The binder covers a mostly loop-built surface of an LRAT domain-containing protein from cichlid fish (Cichlidae), where lysines border a patch of leucines and other nonpolar residues. It is a minibinder of 75 residues. All structures and binding effects described here are computed, and however plausible, none has been measured.

Target sequence: SHLFYFQYTFGDIISFRRKCAKTKITYKHFAVYVGTKNLFGQGEDKDIFHRIYKPTDGKYCVFESLTNEGEHAKENYLDKKLTPSSQADIIKHIKVMANETHCGKYDLLLNNCEHLATYVRYGKAYFKQVCDNNIVLCLLVR

Starting binder: NLSKEEIAKKIEENPDEASDLFMEWQMTEDDKEIRKQFKEKFGLDLDIDKVIKAFSKFDPEGKSLKDFLIFLALN

Here is the predicted structure of the unmutated complex.
């Protein structure tokens, strides 16, 4: 017999390892796990919510399937400094950002996937990769 | 050939296209066509060494990609 464990809990930040084609340097893309209970009417197979660089049907904040995103890991790195929002508040943050008026266009430095994920989980946007110039330079060159 | 100020102005007039082409440029290994498009539209030939040098001098706090591209054009 086998126990099947869910790797993520609703509201977890998930990181995806990506490689810059020009520089071959790796960086992280961020999403929030929303589970398979279809809480937002998005479809049961769409278990992550994230801000993407290339919009889908004119939308930058979208629900997608975790299985299509490659290698991933839990990335709740701010839990040591911040208290995550309640589940009710996380749901509220996602509903706000699912509205494109509030989501906004993707911007590498000011309005990216890390900003969205940290806003959803903690209620305040943080961008650690910007503070590490090597990571931002990786997205540009390094 | 456009002046640095004219290049910055063209970027400021269509910042979304400049940002989108720049993002595509950095994600594409064979960048000849994207560099041609950026040069035709904005007057700037994207060069990886110049971008690295400009970014090392740029203060990214509170700034958008548009702000960096204008800085790149002027420096």

Each round makes substitutions in the binder and compares the result with the baseline, the best design up to that point.

## Round 1: D31G and S64D

Binder Asp31 forms a salt bridge with target Lys22, while binder Ser64 grazes target Asp107, Leu109 and Leu110. Both sit in loops. Do D31G and S64D tighten or loosen the modelled complex?

They loosen it, and the binder can no longer be placed reliably. Losing the salt bridge or bringing a negative charge near target Asp107 could each be responsible.

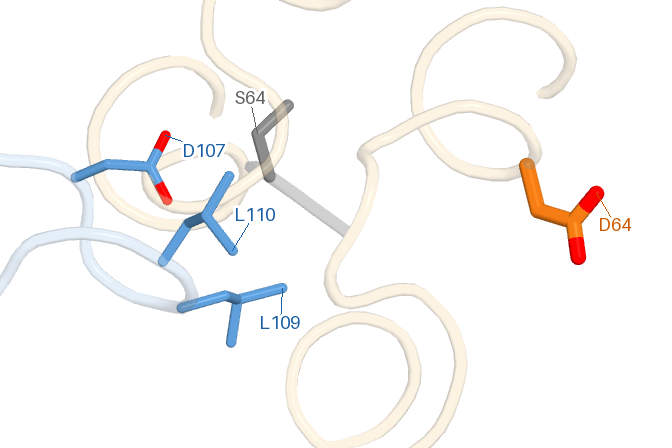
S64D overlaid on the baseline pose near target Asp107, Leu109 and Leu110, with the old side chain gray, the new one orange and target residues blue. Each close-up shows one of several predicted models, with close polar atoms joined by dashes; the text goes by what most predictions agree on, which may be fewer bonds.

## Round 2: L65Y

Leu65, in binder helix 5, makes a backbone hydrogen bond to target Asp107. If L65Y is introduced, what happens to predicted binding?

It decreases, and the pose becomes uncertain. Tyrosine offers the same backbone, so its bulkier, more polar side chain is the likelier problem.

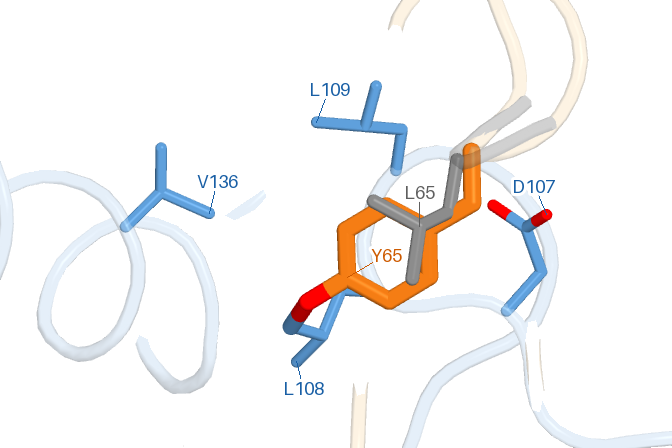
L65Y beside target Asp107, Leu108, Leu109 and Val136.

## Round 3: D31K

Is D31K, which reverses the charge of the binder's salt-bridge partner for target Lys22, predicted to be harmful or helpful?

Harmful, with no dependable pose. An attraction probably becomes a repulsion between two lysines.

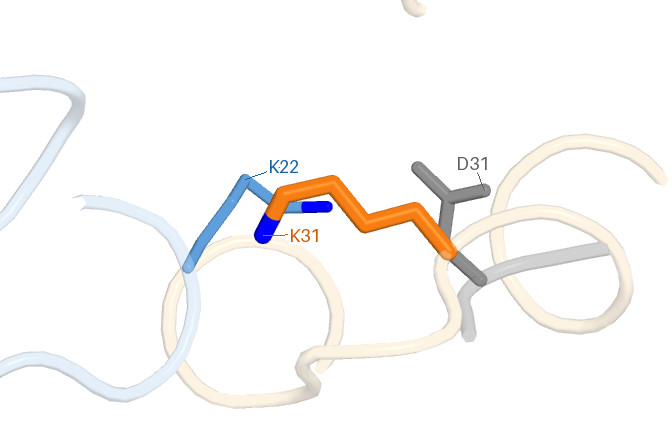
D31K overlaid on the baseline pose near target Lys22.

## Round 4: E24L

Glu24, in binder helix 2, only brushes target Tyr53. Does E24L tighten or loosen the modelled complex?

It loosens it, leaving the binder's position in doubt. So faint an original contact does not explain the loss.

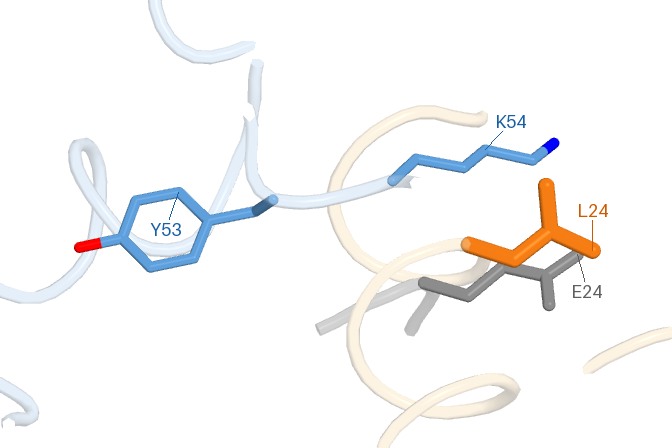
E24L near target Tyr53 and Lys54.

## Round 5: S19N

Ser19, in binder helix 2, has no lasting contact with the target. What happens to predicted binding with S19N?

It increases, and this design becomes the baseline. Asn19 just reaches target Asp107. Binder Asp16 trades packing against target Lys105 for a salt bridge with it, and binder Gln26 now packs against target Leu137 and Cys138. The benefit may come from a small shift in how the helix sits.

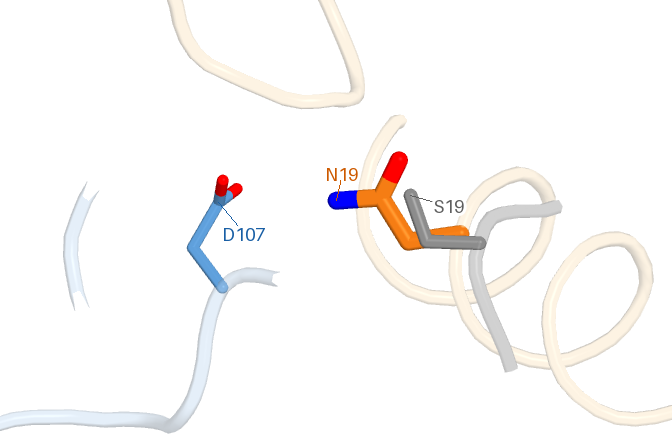
S19N near target Asp107.

## Round 6: I48Y

Ile48, in binder helix 4, rests against target Lys22. Is I48Y harmful or helpful to the computed complex?

Neither; it is roughly neutral and is not kept. Tyr48 touches target Lys22, Thr23 and Arg142, and binder Phe55 picks up target Leu139, but binder Gln26 loses target Leu137. These changes may offset one another.

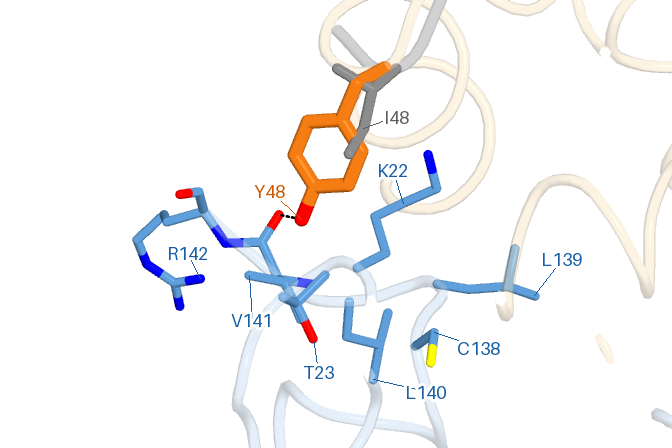
I48Y with target Lys22, Thr23 and Cys138 through Arg142.

## Round 7: D31N

D31N keeps the shape of binder Asp31 but removes the charge it presents to target Lys22. Does it tighten or loosen the modelled complex?

It loosens it greatly, and no trustworthy pose emerges. All three replacements of Asp31 lack its negative charge and all lose ground, which points to the salt bridge. Why asparagine costs more than lysine is unclear.

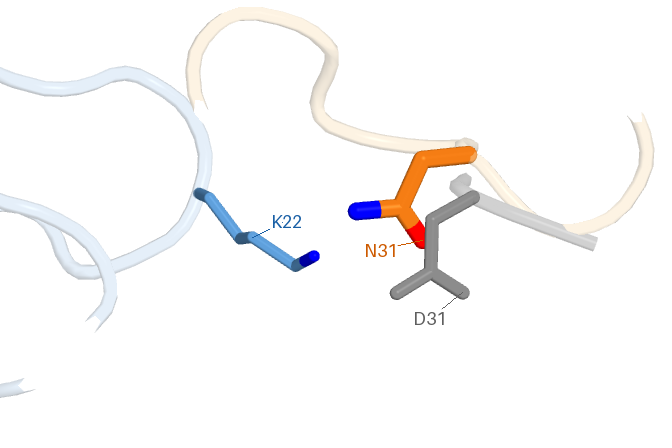
D31N overlaid on the baseline pose near target Lys22.

## Round 8: I52A

Ile52, in binder helix 4, makes no consistent contact with the target. If I52A is introduced, what happens to predicted binding?

It stays about the same, and the baseline stands. Ala52 lightly touches target Asn134. In this baseline, there seems to be little for a smaller side chain to give up.

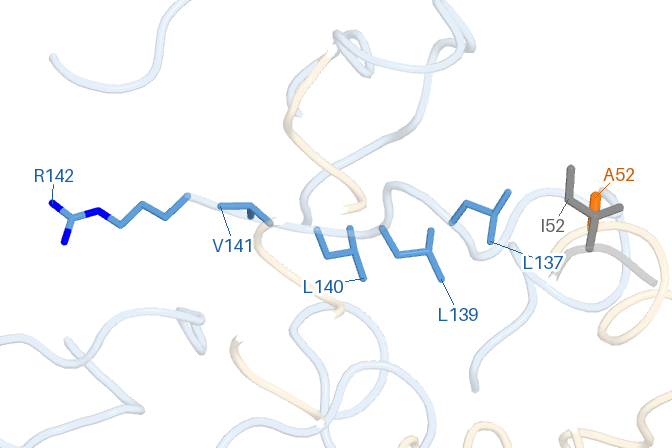
I52A near target Leu137 and Leu139 through Arg142.

## Round 9: T28Q

Thr28, in the binder loop after helix 2, now only skims target Lys22. Is T28Q predicted to be harmful or helpful?

Very harmful, and the pose is unreliable. The contact alone cannot account for this, but threonine may help shape the loop that carries binder Glu29 and Asp31.

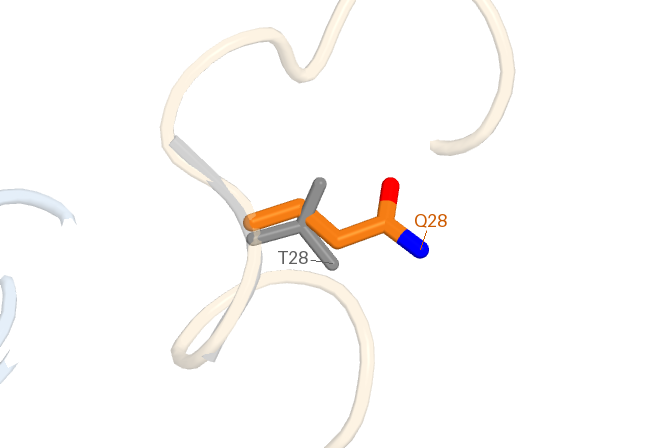
T28Q overlaid on the baseline pose, with no target residue close enough to be drawn.

## Round 10: F22K and E29D

Phe22, in binder helix 2, packs against target Leu137, while binder loop residue Glu29 brushes target Ala21, Lys22 and Lys24. Do F22K and E29D tighten or loosen the modelled complex?

They loosen it sharply, with no convincing placement of the binder. A charge among leucines is a plausible cause, but the shorter acid at position 29 could also contribute.

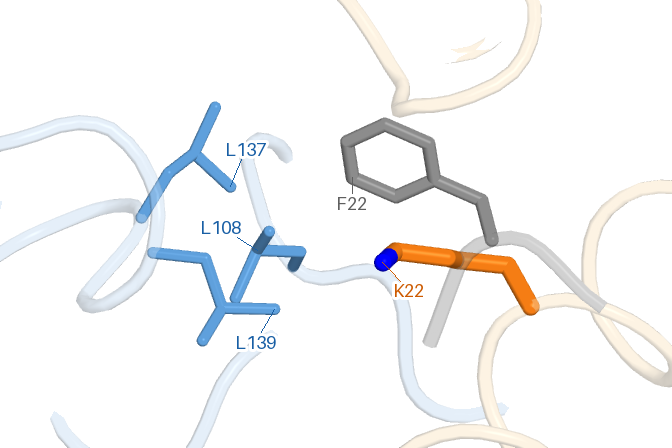
F22K overlaid on the baseline pose near target Leu108, Leu137 and Leu139.

## Round 11: L2F and Q26A

Binder Leu2, near the start of the chain, has no regular target contact, while Gln26 in helix 2 lies against target Leu137 and Cys138. What happens to predicted binding with L2F and Q26A?

It stays roughly put, and neither is kept. Phe2 also lacks a regular contact, and Ala26 only grazes target Cys20 and Lys22. Unless the two effects cancel, glutamine seems to contribute little here.

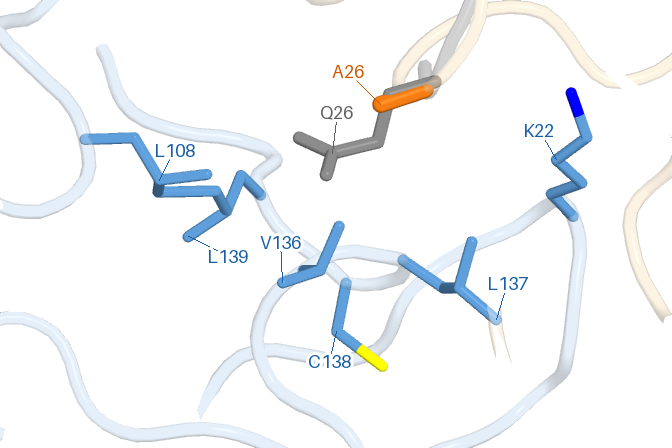
Q26A with target Lys22, Leu108 and Val136 through Leu139.

## Round 12: M23F

Met23, in binder helix 2, packs against target Tyr53 and Leu108. Is M23F harmful or helpful to the computed complex?

Harmful. Phe23 keeps both partners, and binder Asp20 even gains a hydrogen bond to target Tyr53, so the contacts do not explain the result. Flexible methionine may fit better than a rigid ring.

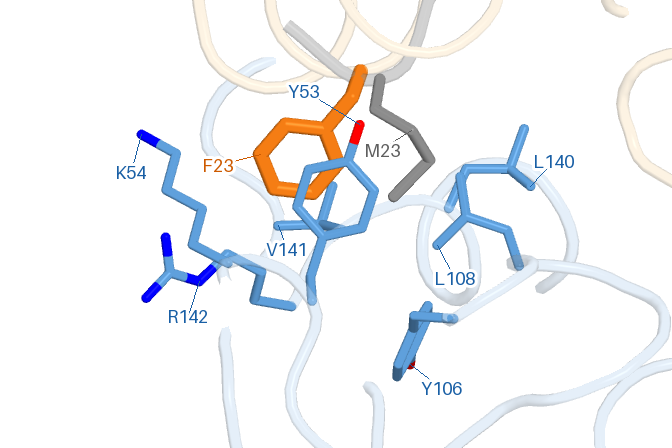
M23F with target Tyr53, Tyr106, Leu108 and nearby residues.

## Round 13: Q26L

Binder Gln26 holds a polar side chain against target Leu137 and Cys138. Does Q26L tighten or loosen the modelled complex?

It tightens it greatly and becomes the baseline. Leu26 packs against target Cys138 and Leu139, binder Met27 gains target Ile135, and binder Ile52 gains target Leu139. Binder Asp16 reverts from a salt bridge to packing against target Lys105. Leucine probably fills this greasy patch without the cost of burying an amide, whereas alanine would be too small to fill it.

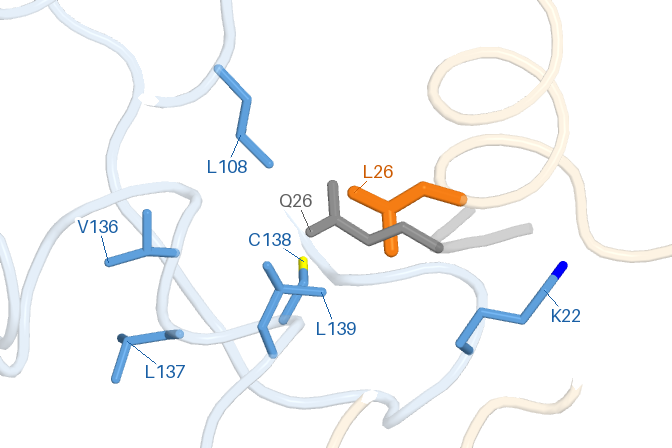
Q26L with target Lys22, Leu108 and Val136 through Leu139.

## Round 14: F68Y

Phe68, in binder helix 5, makes only glancing contact with target Leu109. If F68Y is introduced, what happens to predicted binding?

It falls steeply. Tyr68 still grazes target Leu109, but binder Met27 loses target Ile135, and binder Ile52 exchanges target Leu139 and Val141 for Leu137. The added hydroxyl may disturb the binder's own packing and shift the interface.

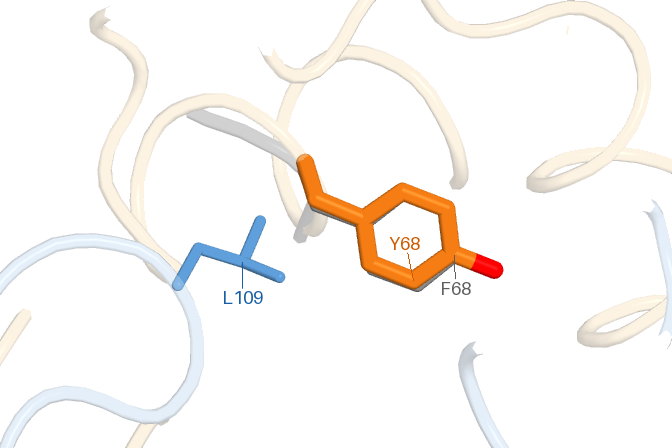
F68Y near target Leu109.

## Round 15: F55L

Phe55, in binder helix 4, lies against target Leu109, Leu139 and Leu140. Is F55L predicted to be harmful or helpful?

Very harmful. Leu55 touches target Val136, Leu139 and Leu140 but no longer Leu109, and binder Ile52 loses target Val141. The broad ring seems necessary to span both groups of target leucines.

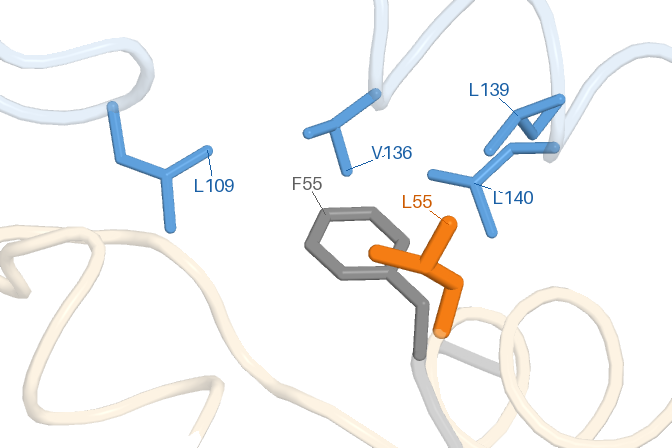
F55L with target Leu109, Val136, Leu139 and Leu140.

## Round 16: K32S and I48Y

Lys32, in binder helix 3, has no stable target contact, while binder Ile48 now rests against target Lys22 and Thr23. Do K32S and I48Y tighten or loosen the modelled complex?

They tighten it, and both enter the baseline. Ser32 makes no stable contact either, and Tyr48 keeps the same partners. Binder Phe22 gains target Leu139, binder Met23 gains target Tyr106, and binder Leu26 gains target Leu108, suggesting that helix 2 sits more snugly. I48Y alone is roughly neutral in round 6, but on a different baseline, so neither substitution can take the credit.

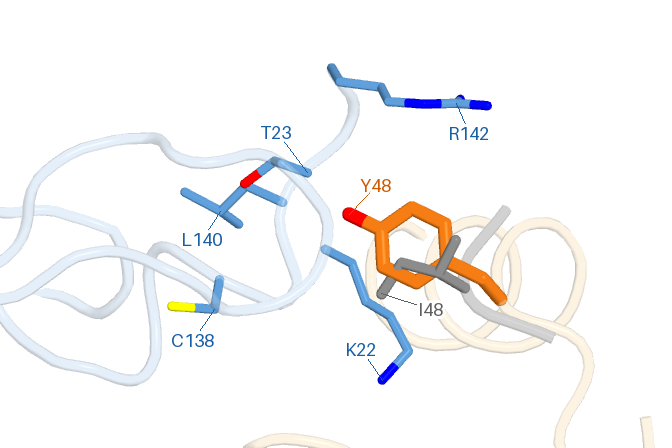
I48Y with target Lys22, Thr23, Cys138, Leu140 and Arg142.

## Round 17: F58Y

Phe58, in a binder loop, lightly touches target Leu109. What happens to predicted binding with F58Y?

It decreases. Tyr58 keeps no steady hold on the target. A hydroxyl may suit these nonpolar surroundings poorly, though the lost contact is too slight to settle the cause.

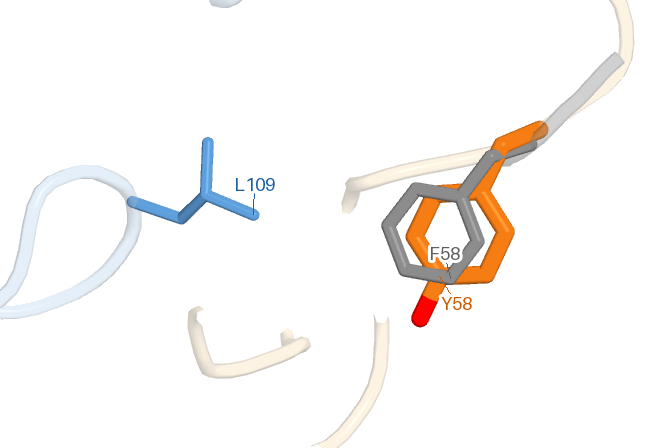
F58Y near target Leu109.

## Round 18: I52W

Binder Ile52 now packs against target Leu139. Is I52W harmful or helpful to the computed complex?

Very harmful. Trp52 meets target Ile135 instead, and the three helix 2 contacts gained in round 16 disappear. Since alanine is tolerated here on an earlier baseline, the likely trouble is excess bulk pushing the partners out of alignment.

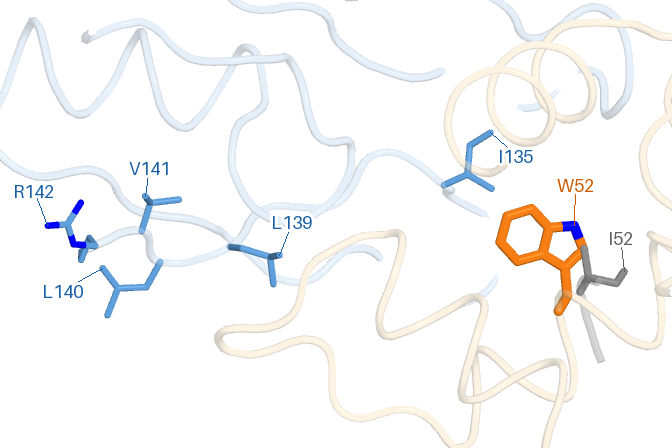
I52W with target Ile135 and Leu139 through Arg142.

## Round 19: F22I

Binder Phe22 now also rests on target Leu139. Does F22I tighten or loosen the modelled complex?

It loosens it greatly. Ile22 makes no lasting target contact, binder Met23 loses target Tyr106, and binder Leu26 loses target Leu108 and Ile135. Together with the loss when lysine is present, this suggests that the position needs the ring's size as well as its nonpolar character.

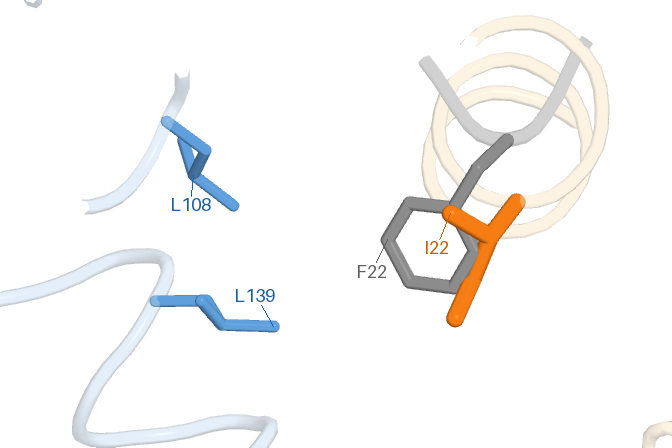
F22I near target Leu108 and Leu139.

## The resulting design

The best design overall comes from round 16 and carries S19N, Q26L, K32S and I48Y. It is predicted to bind far better than the start, with a confidently modelled interface.

Final binder: NLSKEEIAKKIEENPDEANDLFMEWLMTEDDSEIRKQFKEKFGLDLDYDKVIKAFSKFDPEGKSLKDFLIFLALN

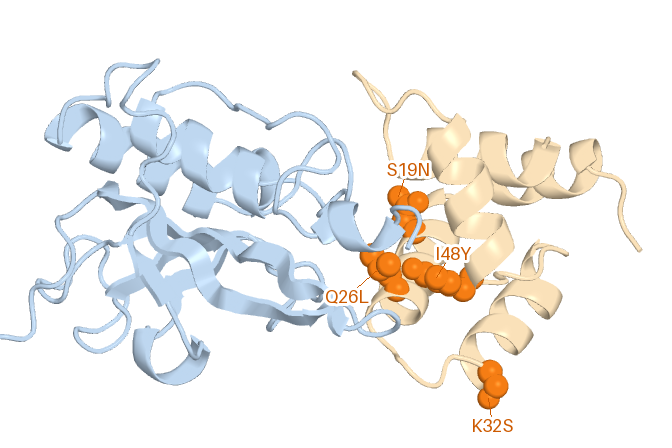
The whole final complex, with the target pale blue, the binder pale orange and side chains that differ from the start as orange spheres.

## What does this target want from a binder?

The predictions favor a closely fitted nonpolar center. Binder Leu26 covers target Leu108, Ile135 and Leu139, while flexible Met23 meets target Tyr53, Tyr106 and Leu108, with binder Met27 alongside. Phenylalanine is preferred at binder position 22, against target Leu139, and at 55, across target Leu109, Val136, Leu139 and Leu140. Binder position 52 suits a modest side chain such as isoleucine.

Around that center, the predictions favor acids facing the target's lysines, most clearly binder Asp31 at Lys22. Binder Asp20 and Glu29 also pair with target Lys105 and Lys24, though neither is tested alone. Binder Trp25, Thr28 and Tyr48 help surround target Lys22, and binder Leu65 makes a backbone hydrogen bond to target Asp107. Asparagine is favored over serine at binder position 19.

The modelled results argue against removing the charge at binder position 31, shrinking the rings at 22 or 55, placing bulky aromatics at 23, 52 or 65, and adding hydroxyls to Phe58 or Phe68. Even a light contact can be costly to alter, as binder Glu24 and Thr28 illustrate.